# Design review: an antibody Fv against a Pilimelia histidine kinase domain

The target is a Pilimelia protein containing a signal transduction histidine kinase dimerisation/phosphoacceptor domain, and the sequence here may cover just one domain. The site is a helical surface of small, amide, hydrophobic and acidic residues.

Target sequence: MDDEAARELDRLRREIGHTAHELANVLGIVQNYVAFLAEDLPADPDSPARKDLPPLESATERAIALVQQLQHTVAGVP

Starting Fv: VH: QVQLQQPGTDLVKPGASVKLSCKASGYISPYSQIHWVKQRPGQGLEWIGNIFRKNIFNNQNEKFKNKATLTVDKSSSTAYMHLSSLTSEDSAVYYCAIEQRRPAYWGQGTTLTVSS VL: DIVMTQSQKFMSTSVGDRVSVTCKASQNVLNALAWYQQKPGQSPKALIYSASNRASGVPDRFTGSGSGTDFTLTISDVQSEDLTEYFCEQQLYLPRTFGGGTKLEIK

A model of the two together, with the target as the first chain:
């Protein structure tokens, strides 16, 4: 019983850790293209596309913080 | 125009650690990122990871997860890669590349030799 | 990991020729593909990004084409300085991955 629970906890930890790694990789690509947009868009602050950049950046940064928190949680499990 | 400076060579012993530097000069965008790439004869080019300047978010190739640690010192515009527990397999040329506008601009590389 | 395949390791050509270097991705990478030139003892130099966008300062004789899984770097009117090595890189997935390289040699 205790051994079975320990094996299941280990399996869940590995699965969550793998998924968190993959999500971090996806967010790395997202941040990469947000940066490209920031450099490629016209400097006009009134353009609709440029106005959408700060909300996109904010959402991306919040997602990154969540995945980093998840990675810390998984790494801290003894 | 951005320029990158890397030390040309470094010689270290097995089991030691080393911290490779990549100093950027010229215009550095807040949206820039630094990539690190390993090149060995017959192994081709291997992406090690990247680090974004703005939020220090970094990603690493799982192959280098326990080998490399990436950092940036914004005040000196210098990126660092720390390599630990060195073996002969770590002997290679290590490039940094800055990506802010496409395409990336590459440093000249550091030739690391791990030898007794 | 996305495997990038450059099926020809060596290609023979002559100055003035037109040559095409190919690169195949193991899955769809859209247009997120770069081409690099590397001369012996030097760092890679980017030629093409986003599959077909020529980097600043790269001669017009270099042309990138393709999308998805099949990509081509074409060099028209080959010059002696072009007889070196070329790599592709996919930029849609992490880890980023490179082709094995294609070395252009004098015929």
């Amino acid at each position: 019983m205790d051994d079975e629970a320990a094996r299941e906890l280990d399996r869940l930890r590995r699965e969550i850790g793998h998924t968190a790694h993959e999500l971090a990789n996806v967010l790395g690509i997202v941040q990469n293209y947000v940066a490209f947009l920031a450099e490629d868009l016209p400097a006009d602050p009134d353009s609709p596309a440029r106005k959408d950049l700060p909300p996109l950046e904010s959402a991306t940064e919040r997602a990154i913080a969540l995945v980093q928190q998840l990675q810390h949680t998984v790494a801290g499990v003894p | 125009q951005v320029q990158l400076q890397q030390p040309g060579t470094d010689l270290v012993k097995p089991g030691a650690s080393v911290k490779l530097s990549c100093k950027a000069s010229g215009y550095i965008s807040p949206y820039s990122q630094i990539h690190w790439v390993k090149q060995r004869p017959g192994q081709g080019l291997e992406w090690i990871g990247n680090i974004f300047r703005k939020n220090i978010f970094n990603n690493q190739n799982e192959k280098f997860k326990n080998k490399a640690t990436l950092t940036v010192d914004k005040s000196s515009s210098t990126a660092y890669m720390h390599l630990s527990s060195l073996t002969s397999e770590d002997s290679a040329v290590y490039y940094c590349a800055i990506e802010q506008r496409r395409p990336a601009y590459w440093g000249q590389g550091t030739t690391l030799t791990v030898s007794s | 990991d996305i495997v990038m395949t450059q099926s020809q390791k060596f290609m023979s050509t002559s100055v003035g020729d037109r040559v095409s270097v190919t690169c195949k991705a193991s899955q769809n990478v859209l247009n997120a593909l770069a081409w690099y030139q590397q001369k012996p003892g030097q760092s890679p130099k980017a030629l093409i990004y986003s599959a077909s966008n020529r980097a600043s300062g790269v001669p017009d004789r270099f042309t990138g084409s393709g999308s998805g899984t099949d990509f081509t770097l074409t060099i028209s009117d080959v010059q002696s300085e072009d007889l070196t090595e070329y790599f592709c890189e996919q930029q849609l997935y992490l880890p980023r991955t490179f082709g094995g390289g294609t070395k252009l040699e004098i015929k």

All structures and binding effects here are model predictions, and experiments might show otherwise. Binder residues carry H: (heavy chain) or L: (light chain), while target residues have no prefix. Numbering is sequential along each chain. Each variant is made from and compared with the template, the best design so far, which stays unless a replacement is stated.

## 1. Variant at H:57, H:59 and L:94

F to Y at position H:57 and N to F at H:59 (CDR-H2), with L to S at L:94 (CDR-L3), are together predicted to be neutral. H:Y57 leaves G28 for E61 and Q68, and L:S94 loses G28, I29 and a backbone hydrogen bond to N25. H:F59 trades its hydrogen bond to A24 for packing against A24, G28 and I64, which may compensate.

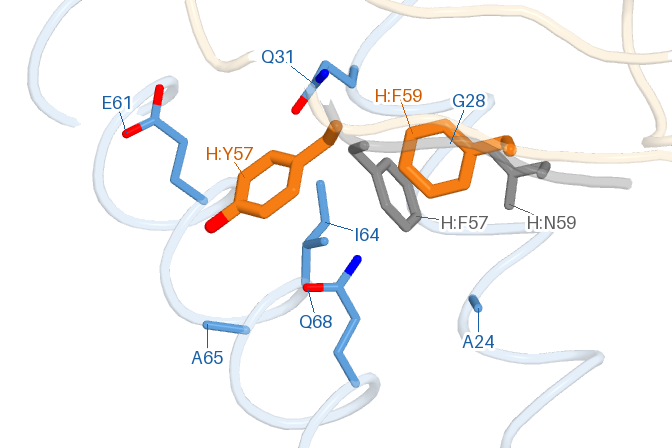
F to Y at H:57 and N to F at H:59 near A24, G28 and I64, with old side chains gray, new ones orange and target residues blue. The close-ups each come from a single predicted structure, whose polar contacts are dashed; only those that persist from model to model count as bonds in the text.

## 2. Variant at H:31 and L:94

Combining Y to T at position H:31 (CDR-H1) with L to I at L:94 is predicted to weaken binding. Tyrosine spans A35, A38 and E57, hydrogen-bonding to the last; threonine keeps only A35, though it adds a bond to E39. L:I94 loses G28 and the N25 hydrogen bond, so either mutation could be responsible.

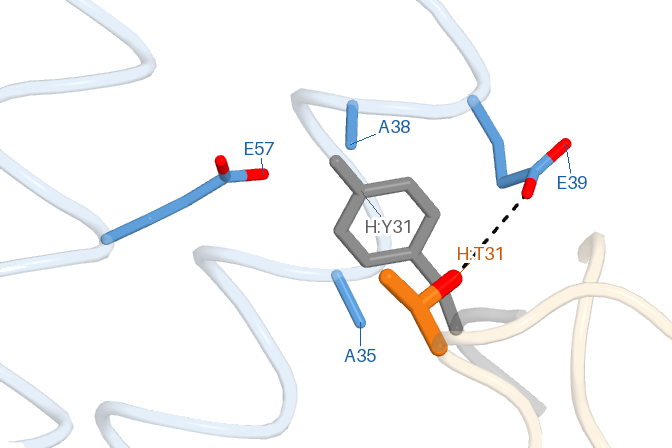
Y to T at H:31, with A35, A38, E39 and E57.

## 3. Variant at H:54 and H:101

With K to R at position H:54 (CDR-H2) and R to L at H:101 (CDR-H3), the design underperforms in silico. H:R54 forms salt bridges to both E57 and E61, where lysine reaches only E57. Leucine, however, gives up the salt bridge and hydrogen bond to E39, which may outweigh that gain.

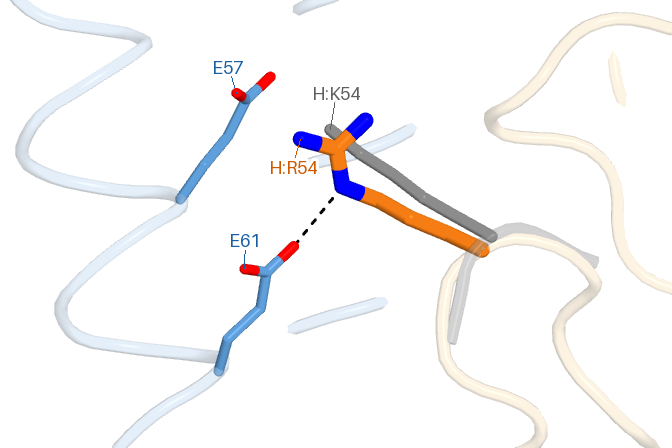
K to R at H:54, beside E57 and E61.

## 4. Variant at H:33 and H:101

Q to S at position H:33 (CDR-H1) plus R to K at H:101 is predicted to strengthen binding, and this variant becomes the template. H:S33 loses the hydrogen bond to N32, and H:K101, though still positive, only grazes E39. These lost contacts do not explain the improvement.

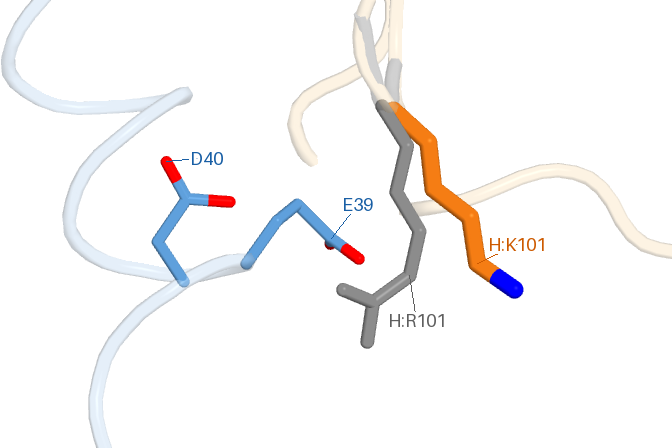
R to K at H:101, near E39 and D40.

## 5. Variant at H:31 and H:99

The variant with Y to R at position H:31 and E to L at H:99 (CDR-H3) scores below the template. H:R31 preserves the tyrosine's packing and forms a salt bridge with E57. H:L99 largely withdraws from F36, and the hydrogen bond from H:S29 to E39 disappears; either loss may contribute.

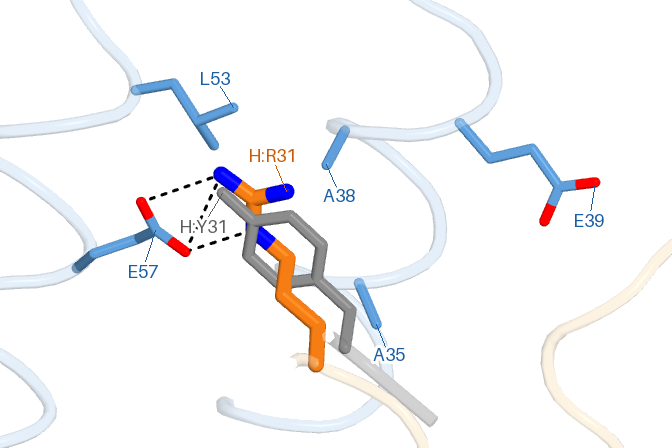
Y to R at H:31, among A35, A38, E39 and E57.

## 6. Variant at H:31, H:33 and H:52

Y to P at position H:31, S to D at H:33 and F to N at H:52 (CDR-H2) are jointly predicted to be deleterious. Proline makes no lasting contact, and H:N52 keeps Q31 but loses G28 and N32. The salt bridge from H:K54 to E57 also goes. Removing two rings probably leaves the helix less well covered.

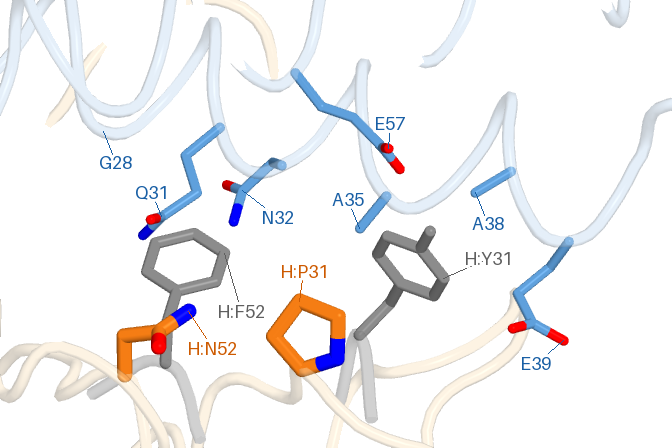
Y to P at H:31 and F to N at H:52, along G28, Q31, N32 and A35.

## 7. Variant at H:55 and L:94

Carrying N to S at position H:55 (CDR-H2) and L to I at L:94, this variant is expected to be a weaker binder. Serine retains the hydrogen bond to Q31. Isoleucine still lies against N25, G28 and I29, but the backbone bond to N25 is again lost, perhaps because branching near the backbone alters the loop.

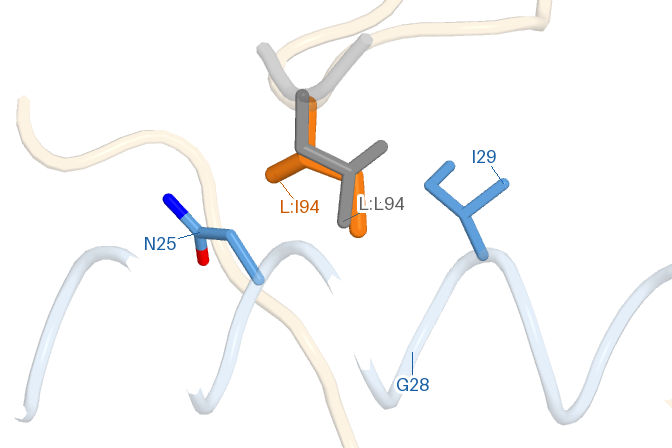
L to I at L:94, with N25, G28 and I29.

## 8. Variant at H:33, H:52 and H:57

Together, S to K at position H:33, F to I at H:52 and F to Y at H:57 are predicted to weaken binding greatly. Lysine gains N32 and F36, but H:I52 retains only Q31, and H:Y57 leaves A24, L27 and G28. Hydrogen bonds to Q31 and A24 also vanish. Glycine lets flat rings approach a helix closely, so losing both rings from G28 is a plausible cost.

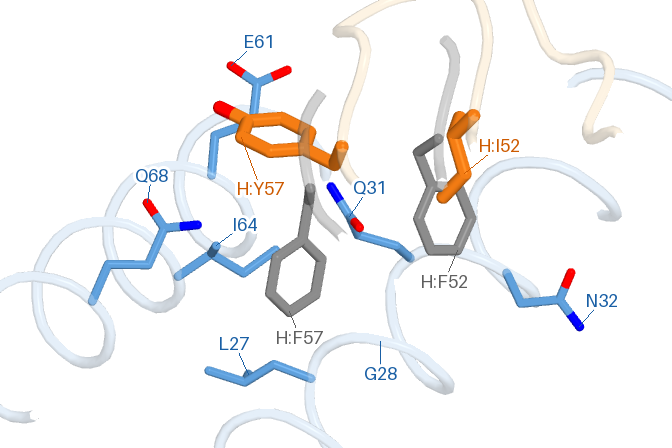
F to Y at H:57 and F to I at H:52, around L27, G28, Q31 and I64.

## 9. Variant at H:58, H:99 and L:96

The combination of N to T at position H:58 (CDR-H2), E to L at H:99 and R to M at L:96 (CDR-L3) underperforms in silico. H:58 stays clear of the target, and L:96 only brushes N32 before and after. As in variant 5, F36 packing fades and H:S29 releases E39, which casts suspicion on H:L99 without isolating it.

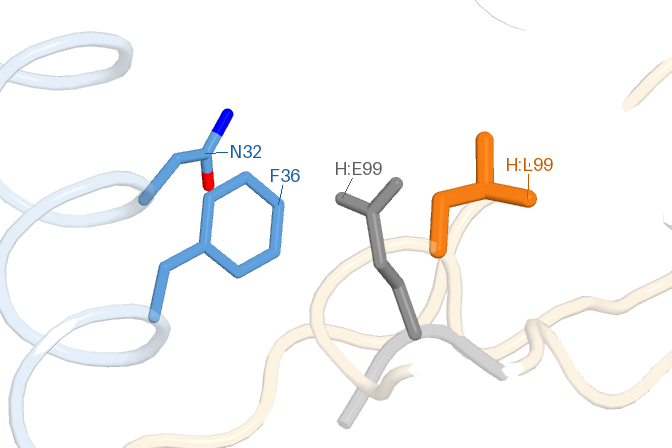
E to L at H:99, near N32 and F36.

## 10. Variant at H:31, H:50 and H:99

With Y to V at position H:31, N to Y at H:50 (CDR-H2) and E to S at H:99, the variant scores far below the template. Valine reaches only A35, and serine hardly meets F36. H:Y50 takes up G28 while H:F57 loses it, and the bonds from H:K54 to E57 and H:N55 to Q31 break. The new ring may crowd CDR-H2.

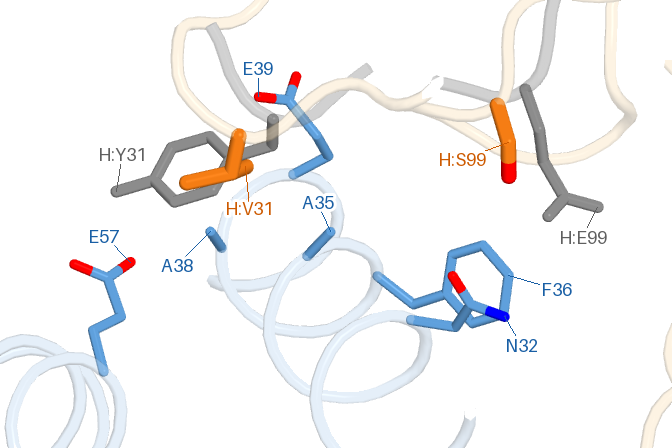
Y to V at H:31 and E to S at H:99, with A35, F36, A38 and E57.

## 11. Variant at H:31, H:56 and L:30

Y to R at position H:31, I to D at H:56 (CDR-H2) and L to G at L:30 (CDR-L1) are collectively predicted to be beneficial, and all enter the template. Arginine's long chain covers A35 and A38 while its charge pairs with E57, although H:S29 loses its bond to E39. The other positions make no stable contact before or after. Because variant 5 also has H:R31, the accompanying mutations seem to matter, and arginine alone cannot take the credit.

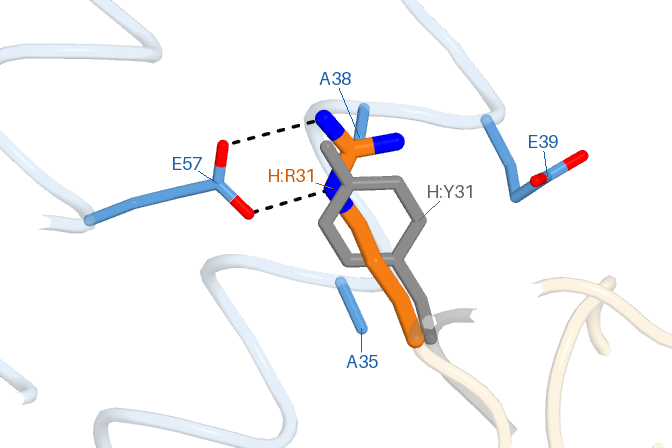
Y to R at H:31, beside A35, A38 and E57.

## 12. Variant at H:52 and H:54

F to I at position H:52 with K to Q at H:54 gives what is expected to be a weaker binder. Isoleucine again loses G28 and N32. Uncharged glutamine cannot replace the salt bridges that this template's lysine makes to E57 and E61. Both losses plausibly contribute.

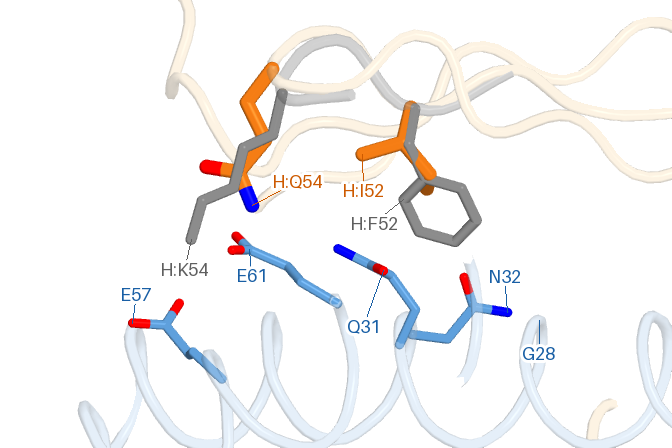
F to I at H:52 and K to Q at H:54, with G28, N32, E57 and E61.

## 13. Variant at H:57, H:59 and H:102

The set of F to L at position H:57, N to H at H:59 and R to N at H:102 (CDR-H3) is predicted to be strongly deleterious. Leucine abandons A24, L27 and G28, while H:N102 keeps F36 but loses the D40 salt bridge. Framework residue H:E62 also parts from target H21. H:H59 retains the bond to A24 and adds G28, apparently too little to compensate.

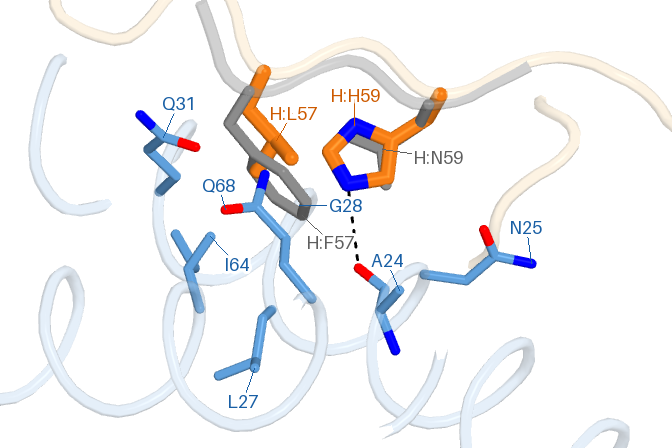
F to L at H:57 and N to H at H:59, near A24, L27, G28 and I64.

## 14. Variant at H:30, H:99 and L:92

This variant, with P to K at position H:30 (CDR-H1), E to L at H:99 and L to A at L:92 (CDR-L3), scores about level with the template. H:30 remains off the target, and L:92 stays marginal to I29. Unlike in variants 5 and 9, H:L99 holds its packing against F36, and this template already lacks the H:S29 bond, which may explain the tolerance.

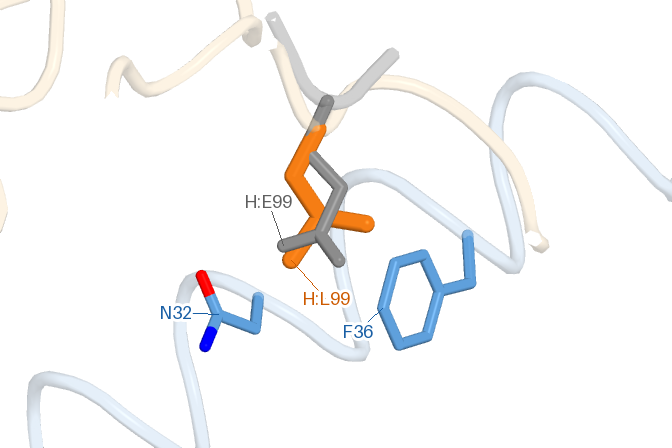
E to L at H:99, beside N32 and F36.

## 15. Variant at H:57, H:102 and L:96

With F to M at position H:57, R to M at H:102 and R to L at L:96, the design is expected to be a much weaker binder. H:M57 loses L27 and G28, H:M102 exchanges F36 and D40 for a backbone hydrogen bond to Y33, and L:L96 leaves the target. The Fv shifts, and H:R31 separates from E57. H:F57 and H:R102 may therefore help hold its orientation.

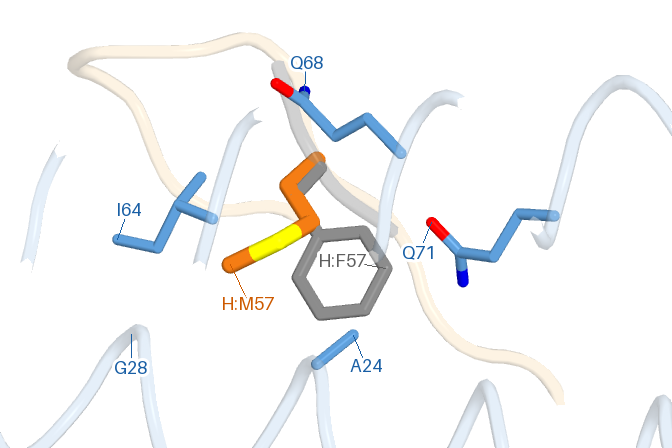
F to M at H:57 near A24, G28, I64 and Q68, with the old binder overlaid on the new pose.

## 16. Variant at L:92 and L:96

Pairing L to A at position L:92 with R to M at L:96 is predicted to be neutral. Both positions only skim the surface around I29 and N32 before and after, so probably little is at stake.

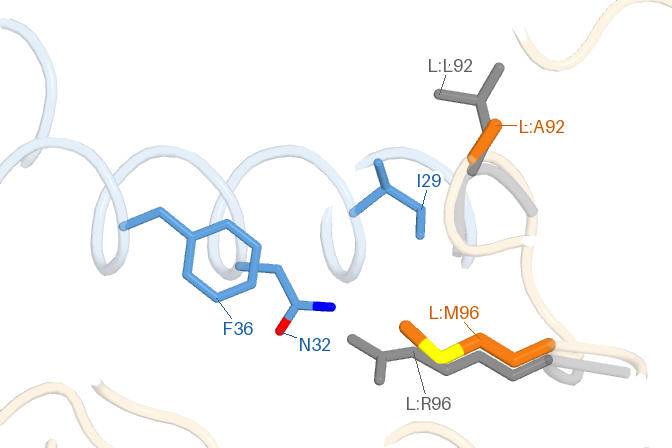
R to M at L:96 and L to A at L:92, with I29, N32 and F36.

## 17. Variant at H:99, H:101 and L:93

E to Y at position H:99, K to Y at H:101 and Y to V at L:93 (CDR-L3) yield a variant that underperforms in silico. H:Y99 retains F36, H:Y101 rests against E39, and L:93 stays peripheral to I29. Hydrogen bonds appear to N32 and Y33, while the one from L:L94 to N25 is lost. These mixed changes offer no clear explanation.

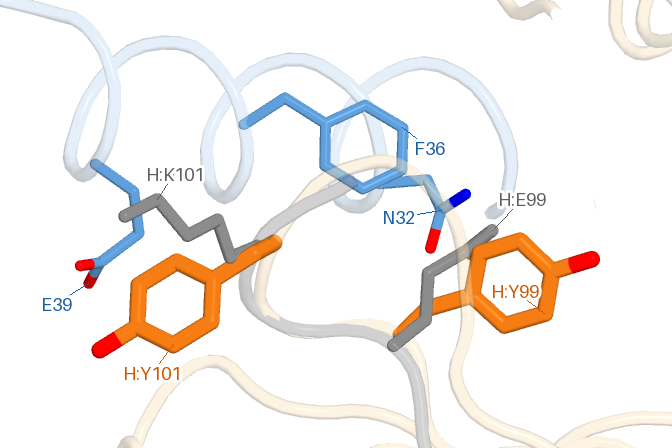
E to Y at H:99 and K to Y at H:101, near N32, F36 and E39.

## Final design and what the predictions favor

The best design is variant 11, which is predicted to bind more strongly than the starting Fv, with a confidently modelled interface. It carries Q to S at H:33 and R to K at H:101 from variant 4, plus Y to R at H:31, I to D at H:56 and L to G at L:30.

Final Fv: VH: QVQLQQPGTDLVKPGASVKLSCKASGYISPRSSIHWVKQRPGQGLEWIGNIFRKNDFNNQNEKFKNKATLTVDKSSSTAYMHLSSLTSEDSAVYYCAIEQKRPAYWGQGTTLTVSS VL: DIVMTQSQKFMSTSVGDRVSVTCKASQNVGNALAWYQQKPGQSPKALIYSASNRASGVPDRFTGSGSGTDFTLTISDVQSEDLTEYFCEQQLYLPRTFGGGTKLEIK

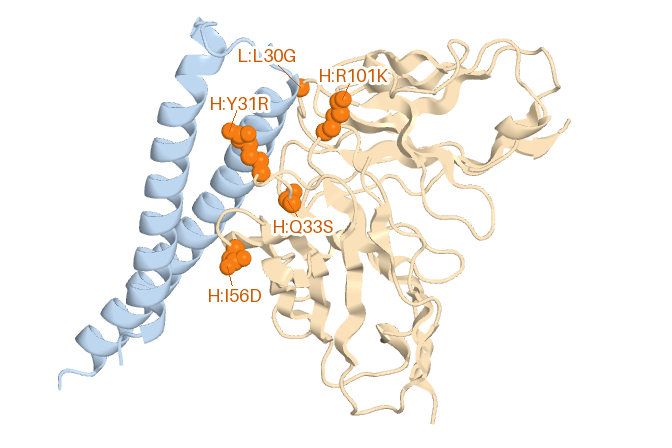
The final complex, with the target pale blue, the binder pale orange and side chains that differ from the start as orange spheres.

No mutation is tested alone, so preferences at single positions are inferences. The predictions favor aromatic cover around G28, with H:F52 extending to Q31 and N32, and H:F57 to A24, L27 and I64. They also favor long, positive side chains facing the acidic residues: H:R31 at E57, H:K54 at E57 and E61, and H:R102 at D40.

Supporting these are hydrogen bonds from H:N55 to Q31, H:N59 to the A24 backbone, H:E62 to target H21 and the L:L94 backbone to N25, along with F36 packing by H:E99 and H:R102. Positions H:30 and L:92 appear tolerant.

The predictions argue against short side chains at H:31, non-aromatic ones at H:52 or H:57, isoleucine at L:94, and removing the positive charge at H:54, H:101 or H:102.